# Mutating a minibinder against a 4'-phosphopantetheinyl transferase

The target is a 4'-phosphopantetheinyl transferase superfamily protein from Streptomycetaceae.

Target sequence: MGGGRPVPALLAAPGSITTRTAPVPAAARPAADAGWAPVAPAAVAERTPAGVQEAVVDCLVTHHPRLPRDRMGHRLNDAGRWLITEAVADLHGVRLSPRELARDEHRRWSVPELGLTASVAHCAAYSTVALVSGQPVGVDLQDHRDRPFAMQWLGALLGRPDGEPATMRDFAECEALIKASHIRKETFAGVRLPDWRPGWRPTNVGYLVRSADLGDGLQLALATDAPARVRWWWQPDPAAQPVRTATPTLEPAA

Starting binder sequence: MSKKEKAIKFFKEFLSEIAGGKSKELIERVEKALEKDKAFEKVVIKFAIFAEENEGDYKNQKAFLSDLMKKEKLSKESIKLIKEVLELIEKKID

Structure prediction before any mutation:
């Protein structure tokens, strides 16, 4: 493990955060010389209360060329499964094929032999994988797009006053919550997101939610059912053209 | 083209993509329902706007359309059509 540097000071920490992954848009298996570099827990991890054993969510973010348009979503699902297998290989030393991933009736991914749950999301030129042992996890990415009609709809579902629309951060948090939980879209009405603050925030349905602005209008959200430390990993696509590779802004634990 | 006409055109194109070989028959039934049921027209227009904003997001498209179907006073034939569209969307989620 390399030297520890704070994630909030991402631009000032060369050599302490280096992640790599190969995007796999169509079942292809590019040579994986890309690796994940851990971020030192003391530098970037949320503070853990003394004497408490908390799970660790590993949240990996990669930048890649935009995936080809696929209205059916098959390429993104395949890429997501490959990203999970790469993350497991890098973090746990176990090579899996995508067919060895399990999926429950709520479409949540897991690796039963390792006791891991996983969630994956894609948005724009970014993908993310969240892994945790022994508890559910949901992750979502959303870019800034002008979606006024959808945001009015979501605002109403969340019970916002006077037709106040939701934000893209709210949307990402709701998607992460659905992925982590058994809540379905048709029963999401009446779920309340607490006012945003750094770190985990309880919802009225027994799950915790958090989010961070990754820059360029990109929101990342996580959801789970118990407090957890978050280890952040950033992996630019090393084979791509010169692209913005700035480390995402990450929020510390409250 | 008016905003209404653009939305209806988008919806027909959407149906062509999700219904495949059954799209022609479905579109003809939709066109008849648009003439007969103004609440159905409202649903189609609102859904088209939502789906354009959320292209590729079949889960949210299903949730939104289902919500609209429950809130609008639709004819029995219009409800049947919307349920068929919901089933087609569901097949795309996996």

All structures and binding effects described here come from computation, with none measured in the laboratory.

## Variant 1

E17F is superior to the starting design by the score and becomes the best design so far. In the binder's first helix, E17 forms a salt bridge with target R71, whereas F17 lies against target D70, R71 and M72. Binder F14, G56 and Y58 also gain contacts at target M72 or H74, though binder K92 leaves M72. This target loop seems to favor broad nonpolar contact over a single exposed charge pair.

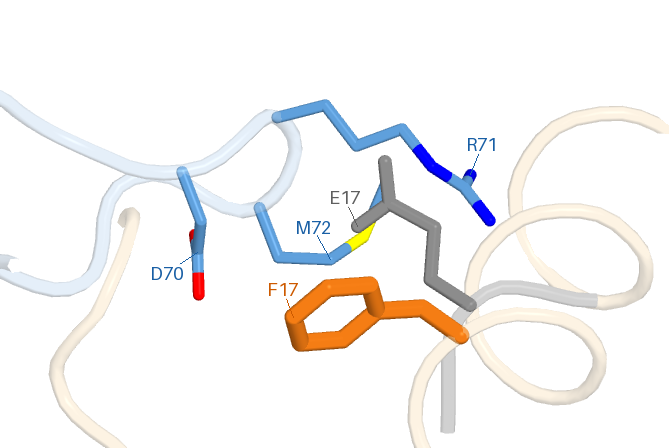
E17F beside target D70, R71 and M72, with the old side chain gray, the new one orange and target residues blue. These views use one predicted model apiece and draw its polar contacts as dashes; the discussion ignores those that don't recur across predictions.

## Variant 2

F17S+D57Q+Y58K is far inferior by the score. No reliable binding pose emerges, so there are no new contacts to inspect. The mutations remove two aromatic rings from the same target loop, binder F17 from D70–M72 and binder Y58 from H74. That loss is a plausible cause, although the three changes cannot be separated.

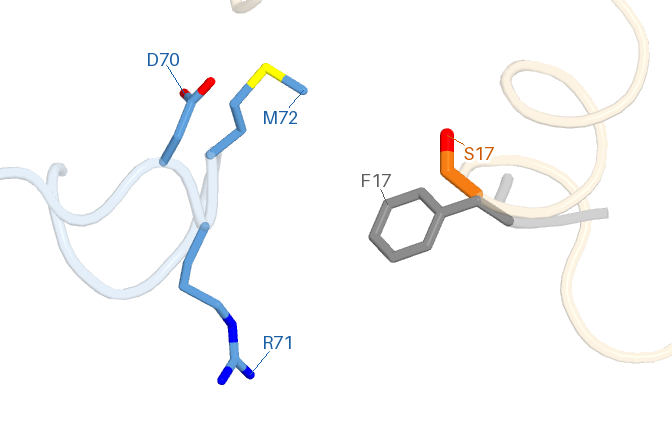
F17S, with target D70, R71 and M72.

## Variant 3

By the score, F47M+K62N+K91E is far inferior to the best design so far. Again the binder cannot be placed with confidence. Of the original residues, only K62 in helix 4 has a steady target contact, a salt bridge with E186 that neutral asparagine cannot form. Replacing binder F47 might also disturb the binder's own packing.

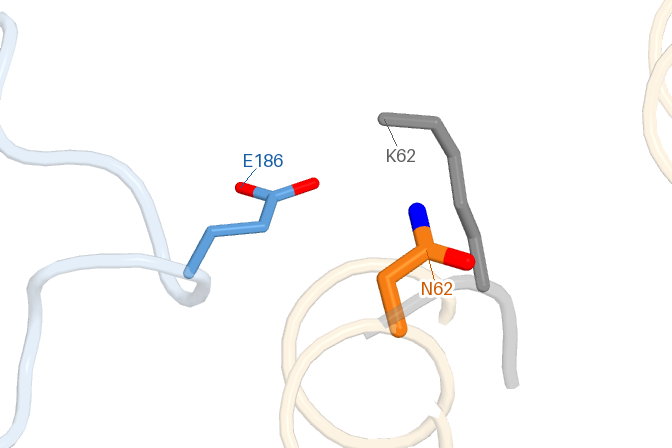
K62N near target E186, with the variant laid onto the earlier design's pose.

## Variant 4

D57V+A63E+F64L proves far inferior by the score, and its pose is uncertain. Binder D57 only grazes target R147 and F171, but binder A63 and F64 both rest on target W153, with F64 also covering F149. Adding a charge and removing a ring beside this aromatic patch could each be costly.

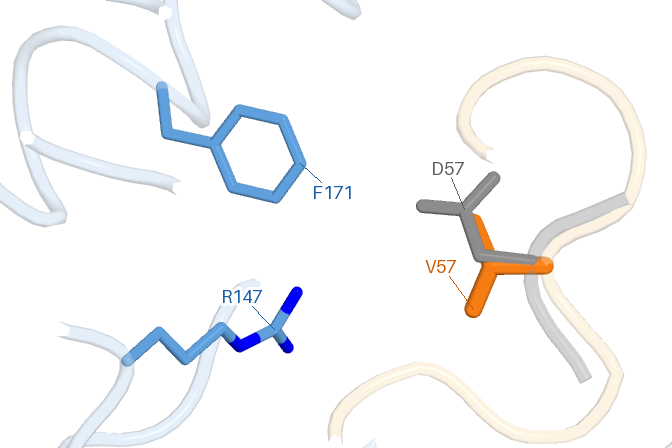
D57V near target R147 and F171, with the variant superimposed on the earlier design's pose.

## Variant 5

The score rates I49A+F64R+I93R far inferior. The model finds no dependable pose. Binder I49 and F64 both cover target F149, and the mutations shrink one and charge the other. Binder I93 lies against target R107, which an arginine might repel. Any of these could contribute.

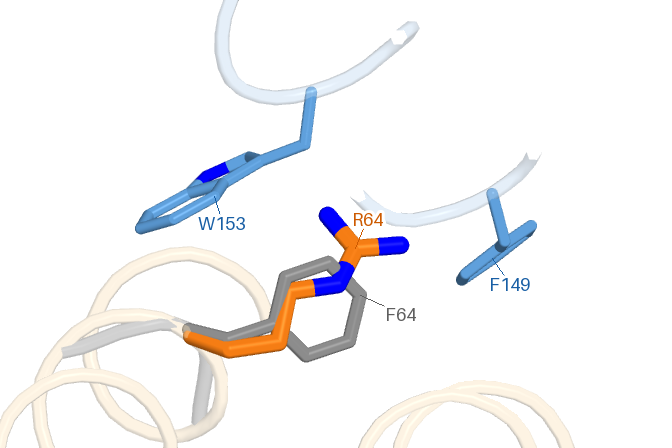
F64R near target F149 and W153, with the variant placed in the earlier design's pose.

## Variant 6

K59N+N60M+K70Q is superior by the score, and all three helix 4 mutations are carried forward. Binder N60 touches target F171 and hydrogen-bonds to E175 and K185. M60 gives up those bonds and lies along target F171, C174 and E175, where a flexible nonpolar side chain may fit better.

Binder K59 only brushes target R107, while N59 settles against target I178. Binder Q70 makes marginal contact with target E186, where K70 had no steady partner. No one mutation can be given the credit.

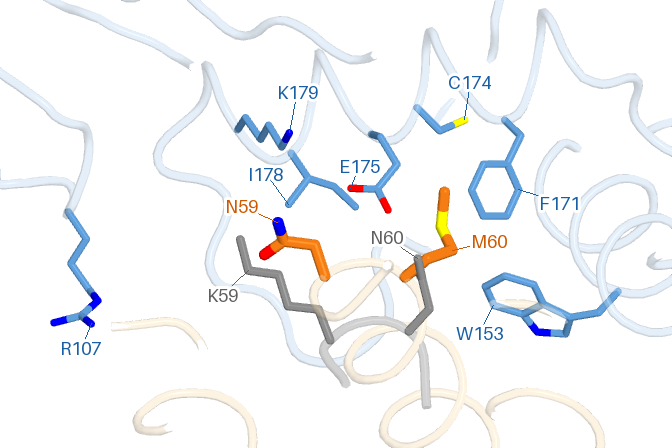
N60M and K59N among target residues including F171, C174, E175 and I178.

## Variant 7

F50Y is inferior to the best design so far by the score. In binder helix 3, both rings contact target F149, A150 and W153, while elsewhere binder E55 loses a backbone hydrogen bond to target R145. The contacts do not clearly explain the result, but tyrosine's hydroxyl may be poorly accommodated in this nonpolar site.

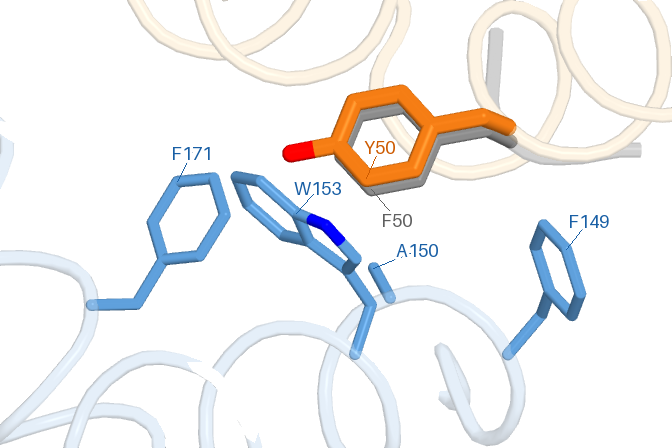
F50Y, with target F149, A150, W153 and F171.

## Variant 8

Judged by the score, D57Q+A63V+D94E is superior, making it the best design so far. The binder's loop residue D57 forms salt bridges with target R145 and R147, but also sits near the negative charges of target D140 and E175. Neutral Q57 loses both attraction and repulsion while keeping the hydrogen bond to target Q142 and the contact with F171.

Binder A63 now scarcely reaches target W153, whereas the larger V63 meets W153, K185 and F188. At the binder's C-terminus, E94 makes a backbone hydrogen bond to target R103, which D94 only grazes. Charge relief and fuller packing may both help. D57Q also appears in variant 2, a reminder that a combination's outcome says little about each member.

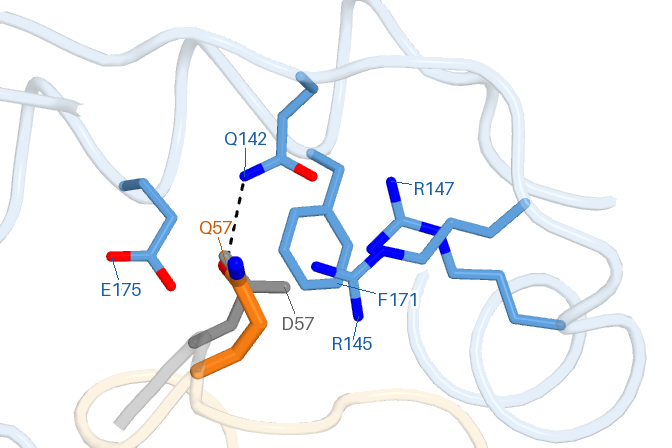
D57Q, with target Q142, R145, R147, F171 and E175.

## Variant 9

K91E leaves the score essentially unchanged and is not kept. In binder helix 5, K91 only skims target R107, and E91 has no steady contact. This suggests that the other mutations caused the drop in variant 3.

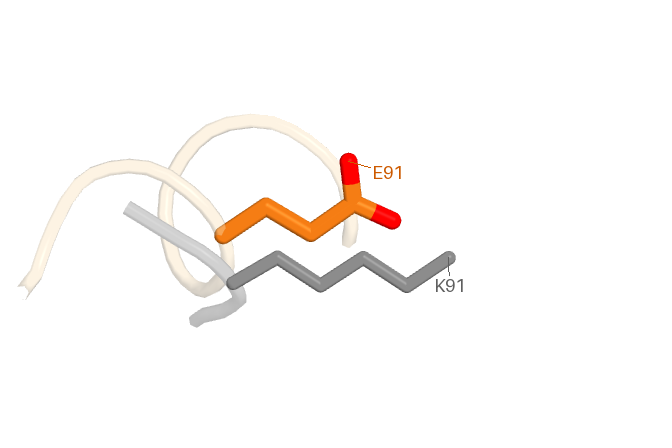
K91E, with no target residue close enough to draw.

## Variant 10

F17E+Q57D+V63A comes out inferior by the score. All three mutations restore starting residues. Binder E17 regains its salt bridge with target R71 but lacks the contacts of F17 with target D70 and H74. Binder D57 recovers its salt bridges along with its like-charged neighbors, and binder A63 barely reaches target W153 and F188. Together, the restored salt bridges apparently fail to make up for thinner packing and renewed repulsion.

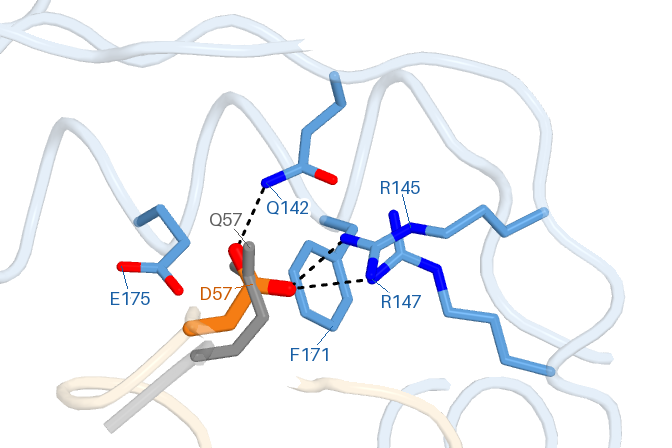
Q57D, with target Q142, R145, R147, F171 and E175.

## Variant 11

For N54W+D67Y+E90Y, the result is far inferior by the score. Binder W54 spreads over target Q142, R147, A150, M151 and F171 but loses the hydrogen bond from N54 to R147. Binder Y67 touches target W153 without the hydrogen bond that D67 makes. Binder Y90 trades the salt bridges of E90 with target R107 and K185 for packing and backbone hydrogen bonds around E105 and R107. Added bulk seems a poor substitute for these polar partners.

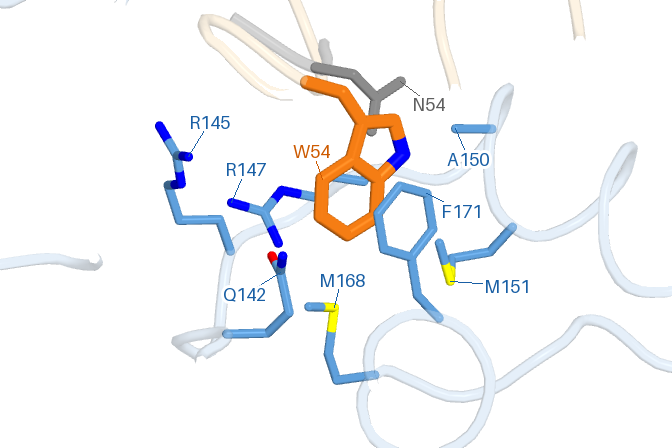
N54W among target residues including Q142, R147, A150, M151 and F171.

## Variant 12

E53W+S66H+L86R is far inferior according to the score. Binder E53 accepts hydrogen bonds from the backbone of target F149 and A150. Tryptophan cannot do this, and W53 only brushes target R145–R147, while binder I49 slips off F149. Binder position 66 shifts from target E186 to T187, and binder R86 gains just a faint contact with E186. Losing the backbone anchor is a likely cause, though it is not tested alone.

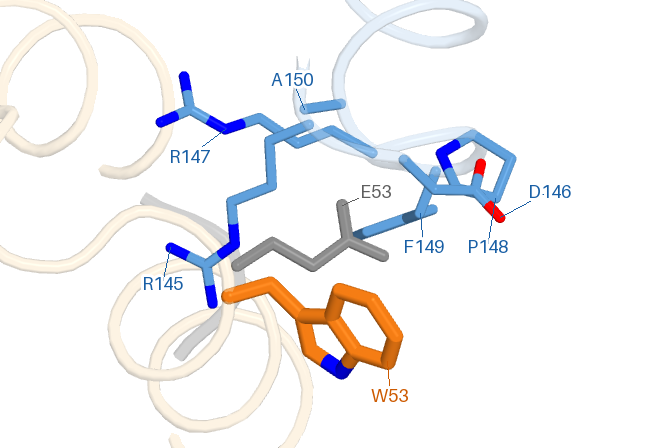
E53W beside the target segment from R145 to A150.

## Variant 13

The score marks F50Y+E90R+E94D as inferior. Binder Y50 keeps the same partners as F50, but is already unfavorable alone in variant 7. Binder R90 replaces salt bridges to target R107 and K185 with a like charge beside R107, and binder N59, K62 and V63 lose touch with K185. Binder D94 retains the backbone hydrogen bond to target R103, so the first two mutations are the likelier causes.

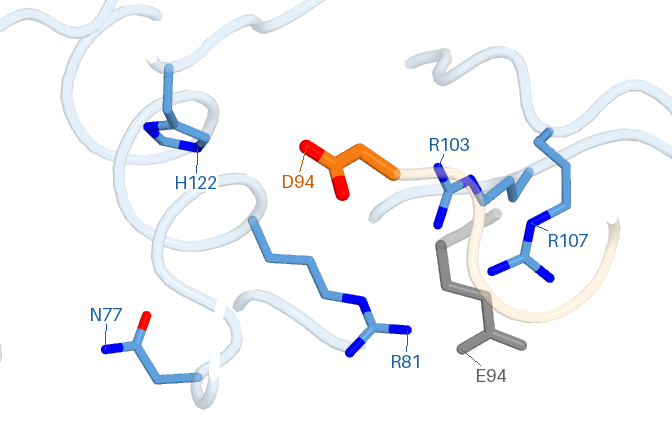
E94D, with target N77, R81, R103, R107 and H122.

## Variant 14

With E28K the score stays about level, and the mutation is not adopted. Neither side chain at this position in binder helix 2 makes steady target contact, which probably explains why the charge reversal is tolerated.

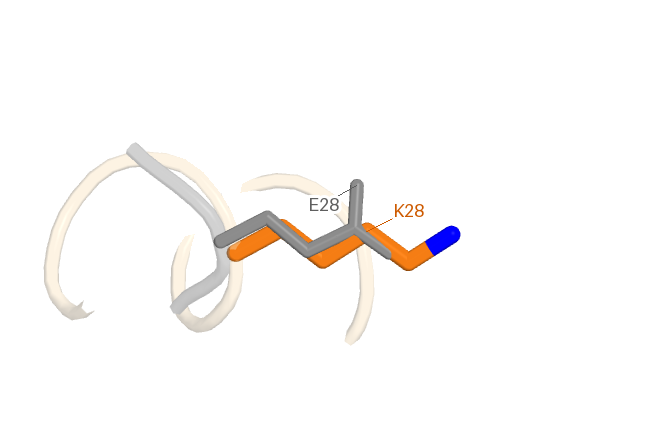
E28K, with no target residue near enough to show.

## The final design

Variant 8 is the best overall, carrying E17F+D57Q+K59N+N60M+A63V+K70Q+D94E. It is far superior to the start by the score, and its interface is predicted with confidence.

Final binder sequence: MSKKEKAIKFFKEFLSFIAGGKSKELIERVEKALEKDKAFEKVVIKFAIFAEENEGQYNMQKVFLSDLMQKEKLSKESIKLIKEVLELIEKKIE

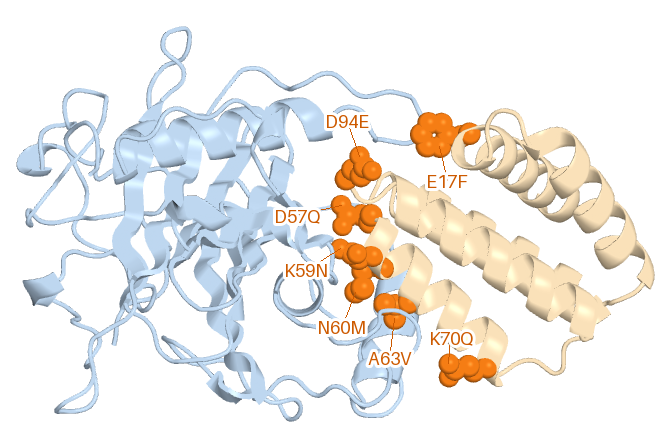
The final complex, with the target pale blue, the binder pale orange and side chains that differ from the start as orange spheres.

## What the target wants

The predictions favor nonpolar cover in three places. Binder I49, F50, V63 and F64 cover the patch around target F149 and W153. Binder F10, F14 and F17 gather at target M72, and binder M60 lies against target F171. The evidence is most direct for phenylalanine at positions 17 and 50, since those were varied alone.

Around these patches, the favored designs keep specific polar partners. Binder E53 bonds to the target backbone at F149 and A150, N54 to target R147, and D67 to target W153. Binder K62 pairs with target E186, and E90 with target R107 and K185. Neutral glutamine appears to suit the mixed charges around binder position 57.

The predictions argue against a hydroxyl at binder position 50. Less certainly, because the mutations came in groups, they disfavor charges at 63 and 64, a positive charge at 90, and bulky rings in place of the polar anchors. Charge reversals at binder positions 28 and 91 are predicted to do little for binding.